User: Which surface of the Cupin 2 conserved barrel domain protein from Actinomycetes does this 81-residue minibinder cover?

Target: MIPAAARTDTRGNDVTEPHQGAGPVVIPAEQLRLPGGRTLRFEGKDHGSGVSFFLVISNPGEGPALHRHPYTETWSVLEGEATIRIGDEDVVAHAGDTTVVPPDTWHAFTNTGDGDLRMMCIHASPVMLQDDHPAP

Starting binder: SSRRLEELIAAVEELLAIVEEYIKSGKYEELLKYLEELRERVKQAISGYSMLKEERRNQKIFLVIVEILIEELKEMMKESQ

The two are predicted to dock like this:
Amino acid sequence: MIPAAARTDTRGNDVTEPHQGAGPVVIPAEQLRLPGGRTLRFEGKDHGSGVSFFLVISNPGEGPALHRHPYTETWSVLEGEATIRIGDEDVVAHAGDTTVVPPDTWHAFTNTGDGDLRMMCIHASPVMLQDDHPAP
Amino acid sequence: SSRRLEELIAAVEELLAIVEEYIKSGKYEELLKYLEELRERVKQAISGYSMLKEERRNQKIFLVIVEILIEELKEMMKESQ
């Protein structure tokens, strides 16, 4: 990394000092962790990013209720197994798999493995917006 | 389950440790600001939807605890002025 960072870019800074100037912003995971759980929540509007995400870590049998967004959501399974509902279809995804939920499409998932499900859930929006399914 | 309860307990213990540190330092105004910012962050998470309903339940409980601490701290500060 030293060679890759040998010319630290200080574009966001005014003047180059003998010490390294301001570097890239790192947001520690504990600032994103939701209280009382392990899931990380990142909303891009707070950080100058065009996307938002949840990094979900769920127990077997856990999952959200059916919901939808006015933008796409991309799911990348990092660990475990999820059974995913998109519209009227169910599919199973494992570590390494990626799936895309189209805009305005009812969706949910469940951890159907026997250990943790770790999944990156990327919202194509700096603002998180959601409709919950009216029933049940 | 018991794992979710343990996660909630851990979050509350961490919060109380932070509060104690501010109180020991006499930094009551700073503590109030910290708690009010924390309250807004938790409210945003709840309203912006946690993907897991079990985590959302913990966040609602945690929010009640934060709100109680804010009210108690405000009363203490008002009485000392």

Expert: It covers glycine-rich loops and neighboring strands, where hydrophobic side chains lie among charged ones. All structures and binding outcomes here come from computation, not experiment.

User: The starting binder is the current lead. Its loop residue L52 rests on target V56, S58 and G63, while its S50 and K53 make only glancing contact. What does S50A+L52T+K53P do?

Expert: Computed binding goes down sharply, and no reliable pose emerges. Threonine may lose leucine's packing, or proline may distort the start of helix 3.

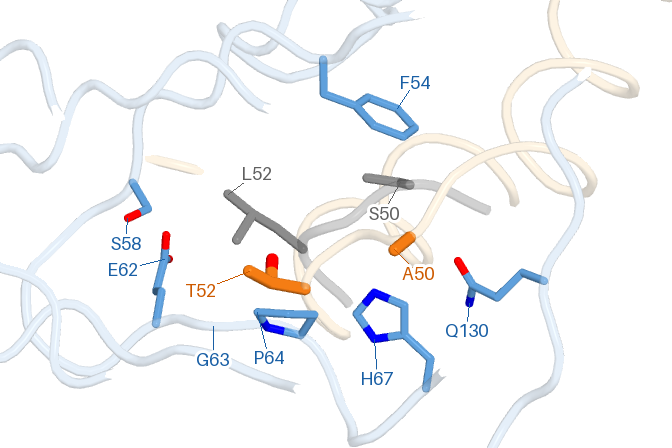
L52T and S50A overlaid on the earlier pose near target S58 and G63, with old side chains gray, new ones orange and target residues blue. Dashes in these pictures mark polar contacts in a single prediction; a bond that most other predictions lack is treated as absent in the text.

User: What about R41F+G48T+S50G? In helix 2 and the following loop, the old residues graze target Q31, R41 and L34, respectively.

Expert: This mutant is predicted to bind better and becomes the current lead. The pose shifts, and F41 meets target P3, A5, L34 and P35. T48 hydrogen-bonds to target R41 and touches target F54 and M128, while G50's backbone bonds to target Q130. Engaging these underused positions probably helps.

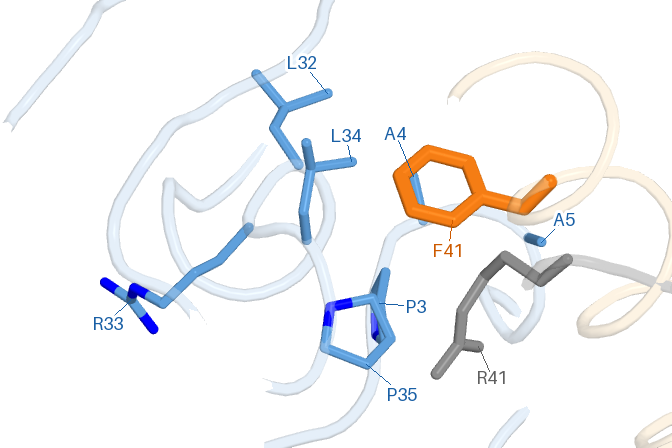
R41F beside target P3, A5, L34 and P35.

User: And Y22F+S47E+L52P+F62I? Binder Y22 skims target D9, S47's backbone bonds to target Q130, L52 covers target V56, S58, G63 and F109, and F62 meets target P35.

Expert: The predicted effect is positive, so these mutations carry forward. P52 lies against target V56, S58, E62 and G63, I62 keeps target P35, and F22 and E47 make little or no contact. Proline may stiffen the loop in a useful shape, though its contribution is not isolated.

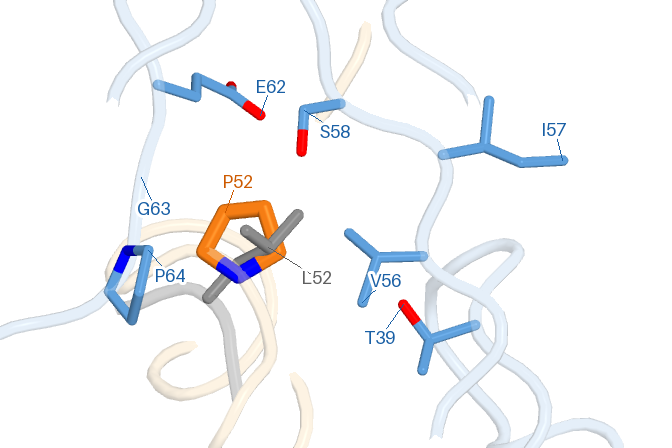
L52P near target V56, S58, E62 and G63.

User: How does R3M+A45L+Y49K fare? Binder R3 bonds to target N59 and D116, A45 touches target L34, and Y49 contacts target A65, Q130 and D132.

Expert: It is far inferior by the score, with no dependable placement. Lost polar bonds or crowding by leucine could be responsible.

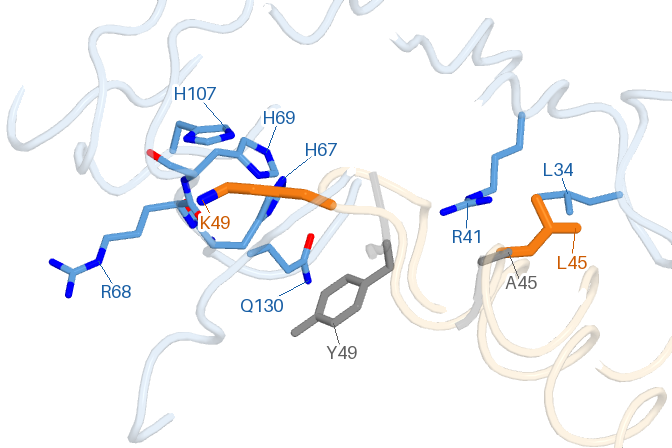
Y49K and A45L overlaid on the earlier pose near target L34 and Q130.

User: Q44R+Y49G+I62Y also replaces that tyrosine. Binder Q44 brushes target R41, E43 and K45, and I62 sits on target P35. What happens?

Expert: Computed binding goes up, making this the current lead. R44 forms a salt bridge with target E43 and bonds to target M128's backbone. Y62 stays on target P35. G49 makes little contact, but binder R56 now pairs with target D132. The new charge pairs plausibly outweigh the lost ring.

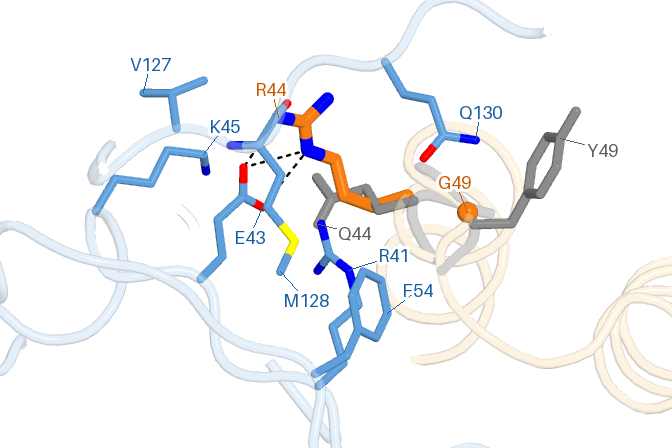
Y49G and Q44R near target E43, M128 and Q130.

User: What of R4I+P52H+Y62I? Binder R4 pairs with target E62, P52 covers target V56, S58 and G63, and Y62 touches target P35.

Expert: It is predicted to bind worse. I4 loses the salt bridge, and H52 trades packing for a hydrogen bond to target G63's backbone. Either loss could matter, while I62 still reaches target P35.

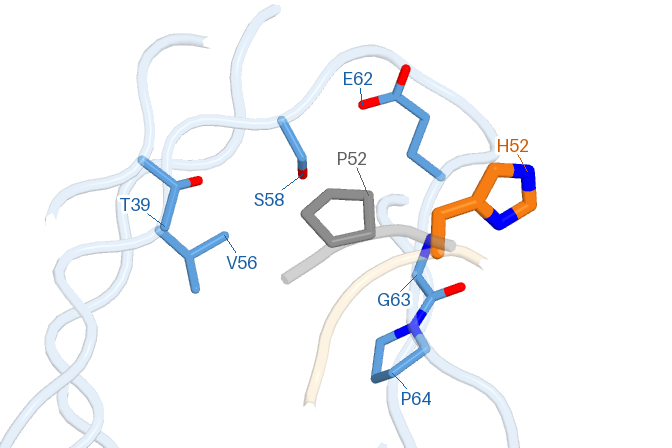
P52H beside target V56, S58 and G63.

User: Consider F41R+R44Q+T48D. Binder F41 leans on target L34, R44 bonds to target E43 and M128, and T48 contacts target R41 and M128.

Expert: The predicted effect is negative. D48 gains a salt bridge with target R41 but sits near the like-charged target E43, and the other replacements hardly engage. The new pair seemingly cannot repay those losses.

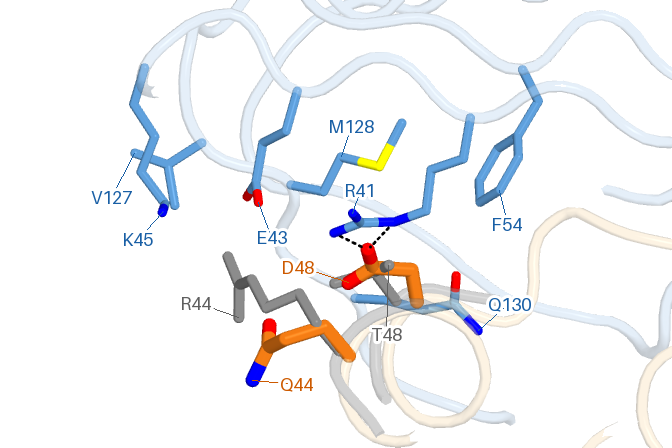
T48D and R44Q near target R41, E43 and M128.

User: And A10E+E47K+G49S? Binder A10 has no lasting contact, E47 grazes target Q130, and G49 skims target F54 and Q130.

Expert: It is inferior by the score. S49's backbone bonds to target Q130, while binder R44 stops packing against target R41. The contacts offer no clear explanation.

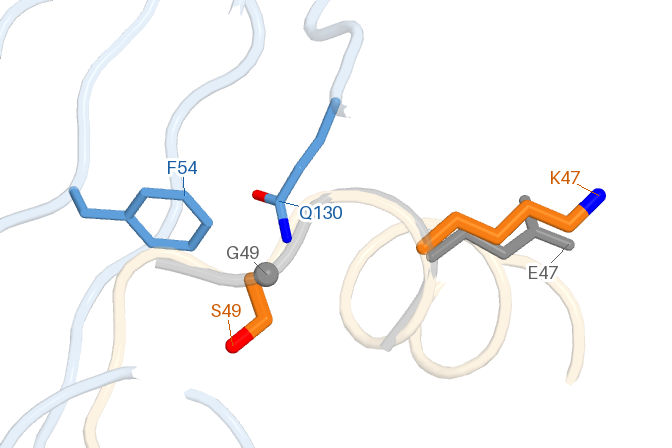
G49S and E47K near target F54 and Q130.

User: What does L38F+R44L+E55A do? Binder L38 has no stable partner, R44 pairs with target E43, and E55 in helix 3 hydrogen-bonds to target T39 and the backbone of target R38 and T39.

Expert: Computed binding drops steeply. F38 reaches target P35, but L44 and A55 lose the polar bonds, and the binder loop loses packing against target T39, F54 and V56. Those bonds may hold the loop in position.

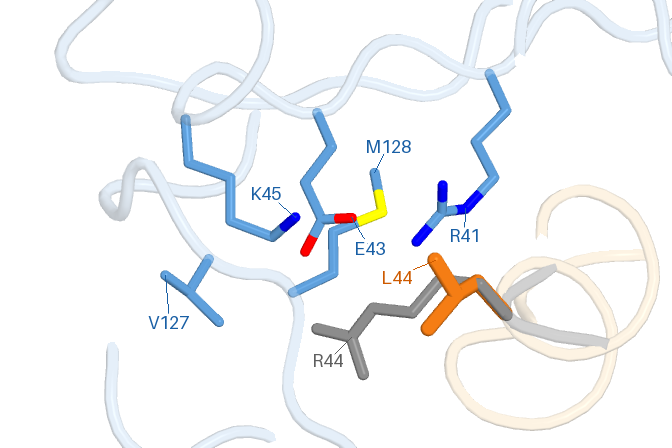
R44L beside target R41, E43 and M128.

User: How about A11Q+M51E+K53D? Binder A11 touches target P35, M51 lies on target T39 and F54, and K53 shares a backbone hydrogen bond with target G63.

Expert: The predicted effect is strongly negative, although Q11 adds bonds to the backbone of target G36 and G37, and D53 to that of target A65. E51 scarcely engages, and placing a charge beside hydrophobic target F54 is probably costly.

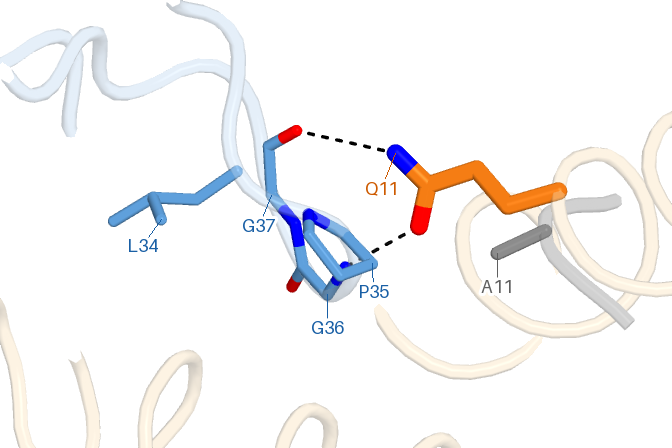
A11Q near target P35, G36 and G37.

User: F41R+R44Q+P52L restores starting residues. Binder F41 currently meets target L34, R44 bonds to target E43 and M128, and P52 covers target V56, S58 and G63. What follows?

Expert: This mutant is predicted to bind worse. Binder R41 bonds to the backbone of target Q31 and R33, and L52 reaches target F109, but Q44 loses the salt bridge. Both mutants containing F41R+R44Q fall behind, suggesting that at least one of those replaced residues matters.

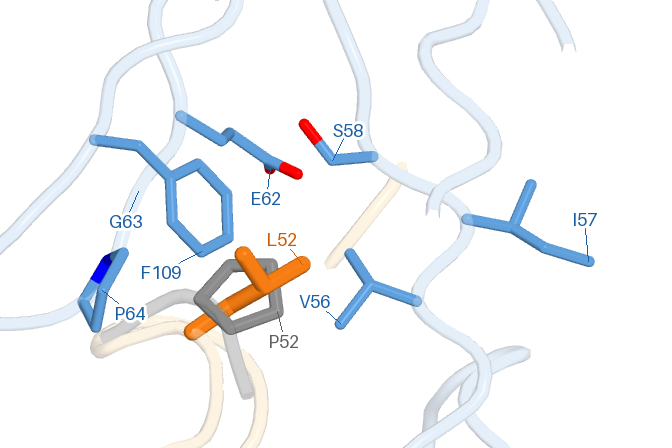
P52L near target V56, S58 and F109.

User: And E37Q+R56A+Y62T? Binder E37 lacks a regular partner, R56 pairs with target D132, and Y62 rests on target P35.

Expert: Computed binding goes down. Q37 only brushes target A5 and A6, T62 keeps target P35, and A56 loses contact. The missing salt bridge is a plausible cause.

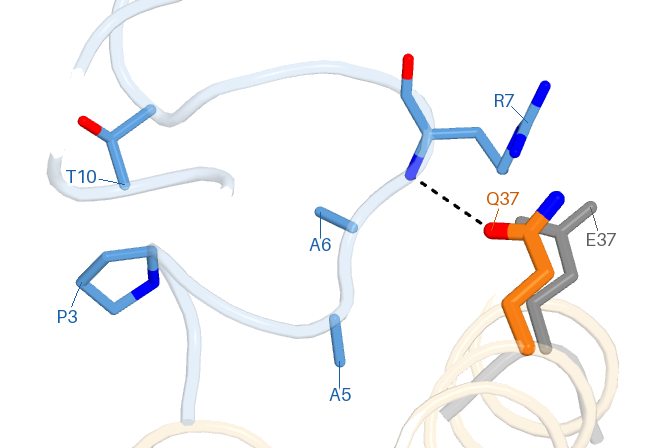
E37Q near target A5 and A6.

User: What about R3W+R44Y+R56Q? These arginines bond to target N59, E43 and D132, respectively.

Expert: By the score, it is much inferior. Y44 touches target R41 and hydrogen-bonds to target E43, but W3 and Q56 hold no contact. Neutral residues probably complement these acidic sites less well.

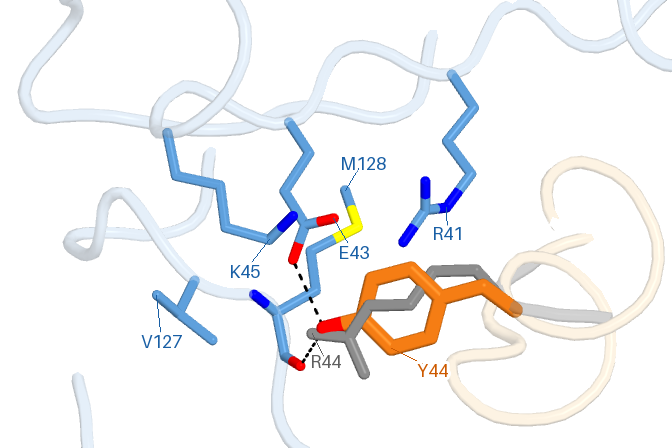
R44Y beside target R41 and E43.

User: Take R4K+G49K+P52S. Binder R4 pairs with target E62, G49 grazes target F54 and Q130, and P52 sits on target V56, S58 and G63.

Expert: It is predicted to bind far worse. K4 keeps its salt bridge, and K49 pairs with target D132 as binder R56 loses that partner. S52 gives up target V56 and S58. The mutant seems merely to swap charge pairs while sacrificing proline's packing and rigidity.

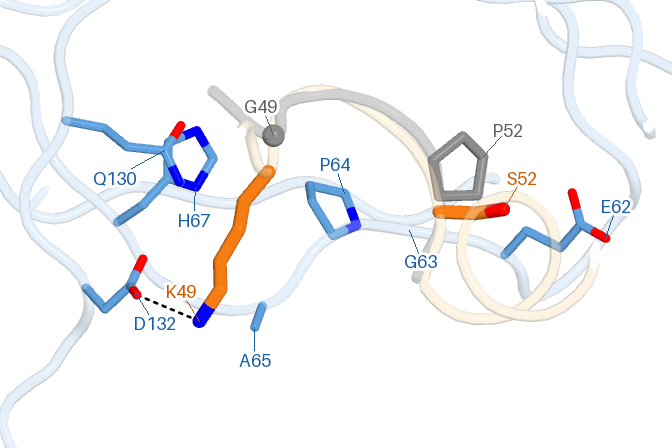
P52S and G49K near target E62, G63, Q130 and D132.

User: How does K33Y+L38Y+E55N compare? Binder K33 and L38 have no persistent contacts, while E55 grips target G37 through T39.

Expert: The predicted effect is large and negative. Y33 stays unengaged and Y38 bonds to target R33's backbone, but N55 loses glutamate's hydrogen bonds. Asparagine is probably too short, although both mutants replacing binder E55 also change L38, so the blame is uncertain.

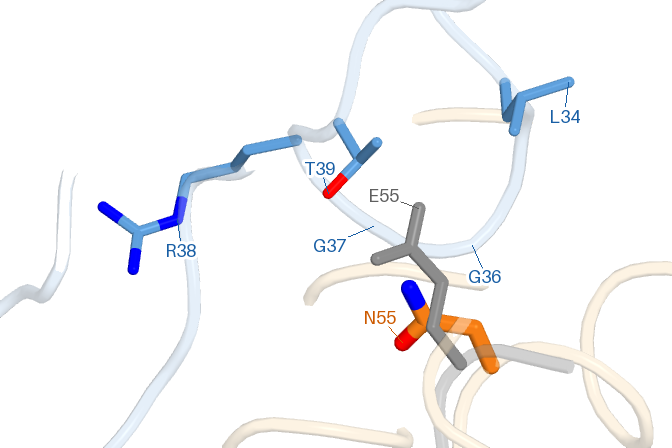
E55N near target G37, R38 and T39.

User: And A11G+M51F+K53A? Binder A11 meets target P35, M51 touches target T39 and F54, and K53's backbone bonds to target G63.

Expert: It is superior by the score and becomes the current lead. F51 spans target L34, T39 and F54, A53 keeps the backbone bond, and G11 just skims target G36. Binder F41 also gains target R33 and P35. An aromatic ring at binder position 51 may fill the hydrophobic patch better, though the accompanying mutations could contribute.

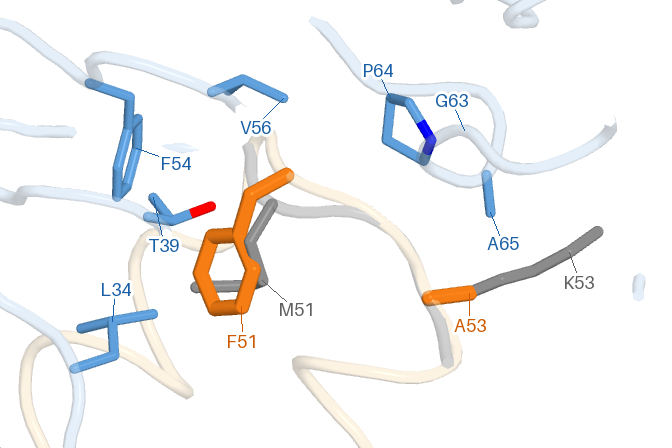
M51F and K53A near target L34, T39, F54 and G63.

User: What does E14Q+V42A+P52K do? Binder E14 lies near the like-charged target E30, V42 touches target P35, and P52 contacts target V56, S58 and E62.

Expert: Computed binding falls sharply, leaving no trustworthy pose. Lost nonpolar packing may outweigh any relief of repulsion.

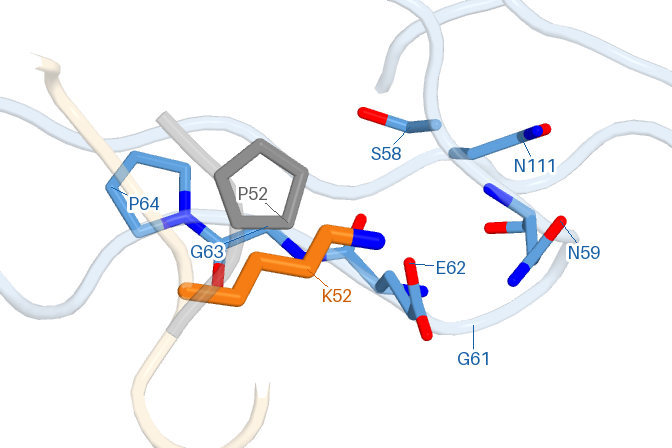
P52K overlaid on the earlier pose near target S58, E62 and G63.

User: Which design is best overall, and what does this target want?

Expert: The lead that gains A11G+M51F+K53A is best, and is predicted to bind far better than the start. It also carries Y22F+R41F+Q44R+S47E+G48T+Y49G+S50G+L52P+F62Y.

Its sequence: SSRRLEELIAGVEELLAIVEEFIKSGKYEELLKYLEELREFVKRAIETGGFPAEERRNQKIYLVIVEILIEELKEMMKESQ

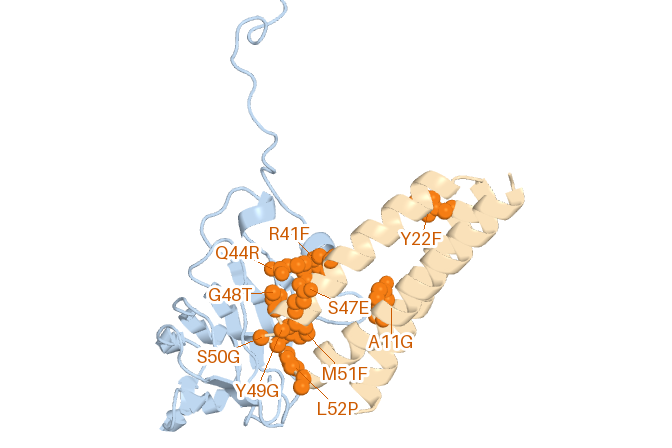
The final complex, with the target pale blue, the binder pale orange and side chains that differ from the start as orange spheres.

The predictions favor a nonpolar center: aromatic F41 and F51 around target L34, P35 and F54, compact V42 and A45 beside them, and P52 against target V56 and S58. In the binder loop, G49 and G50 need only their backbones to bond to target Q130.

Around that center, they favor a long acidic side chain at binder position 55 for the backbone of target R38 and T39, and threonine at 48 for target R41. Arginines at binder positions 3, 4, 44 and 56 complement target D116, E62, E43 and D132, respectively.

They disfavor an acid at binder position 51, polar or charged replacements at 52, shortening E55 and removing the arginines' charges. Because the mutations come in groups, each single-position preference remains an inference.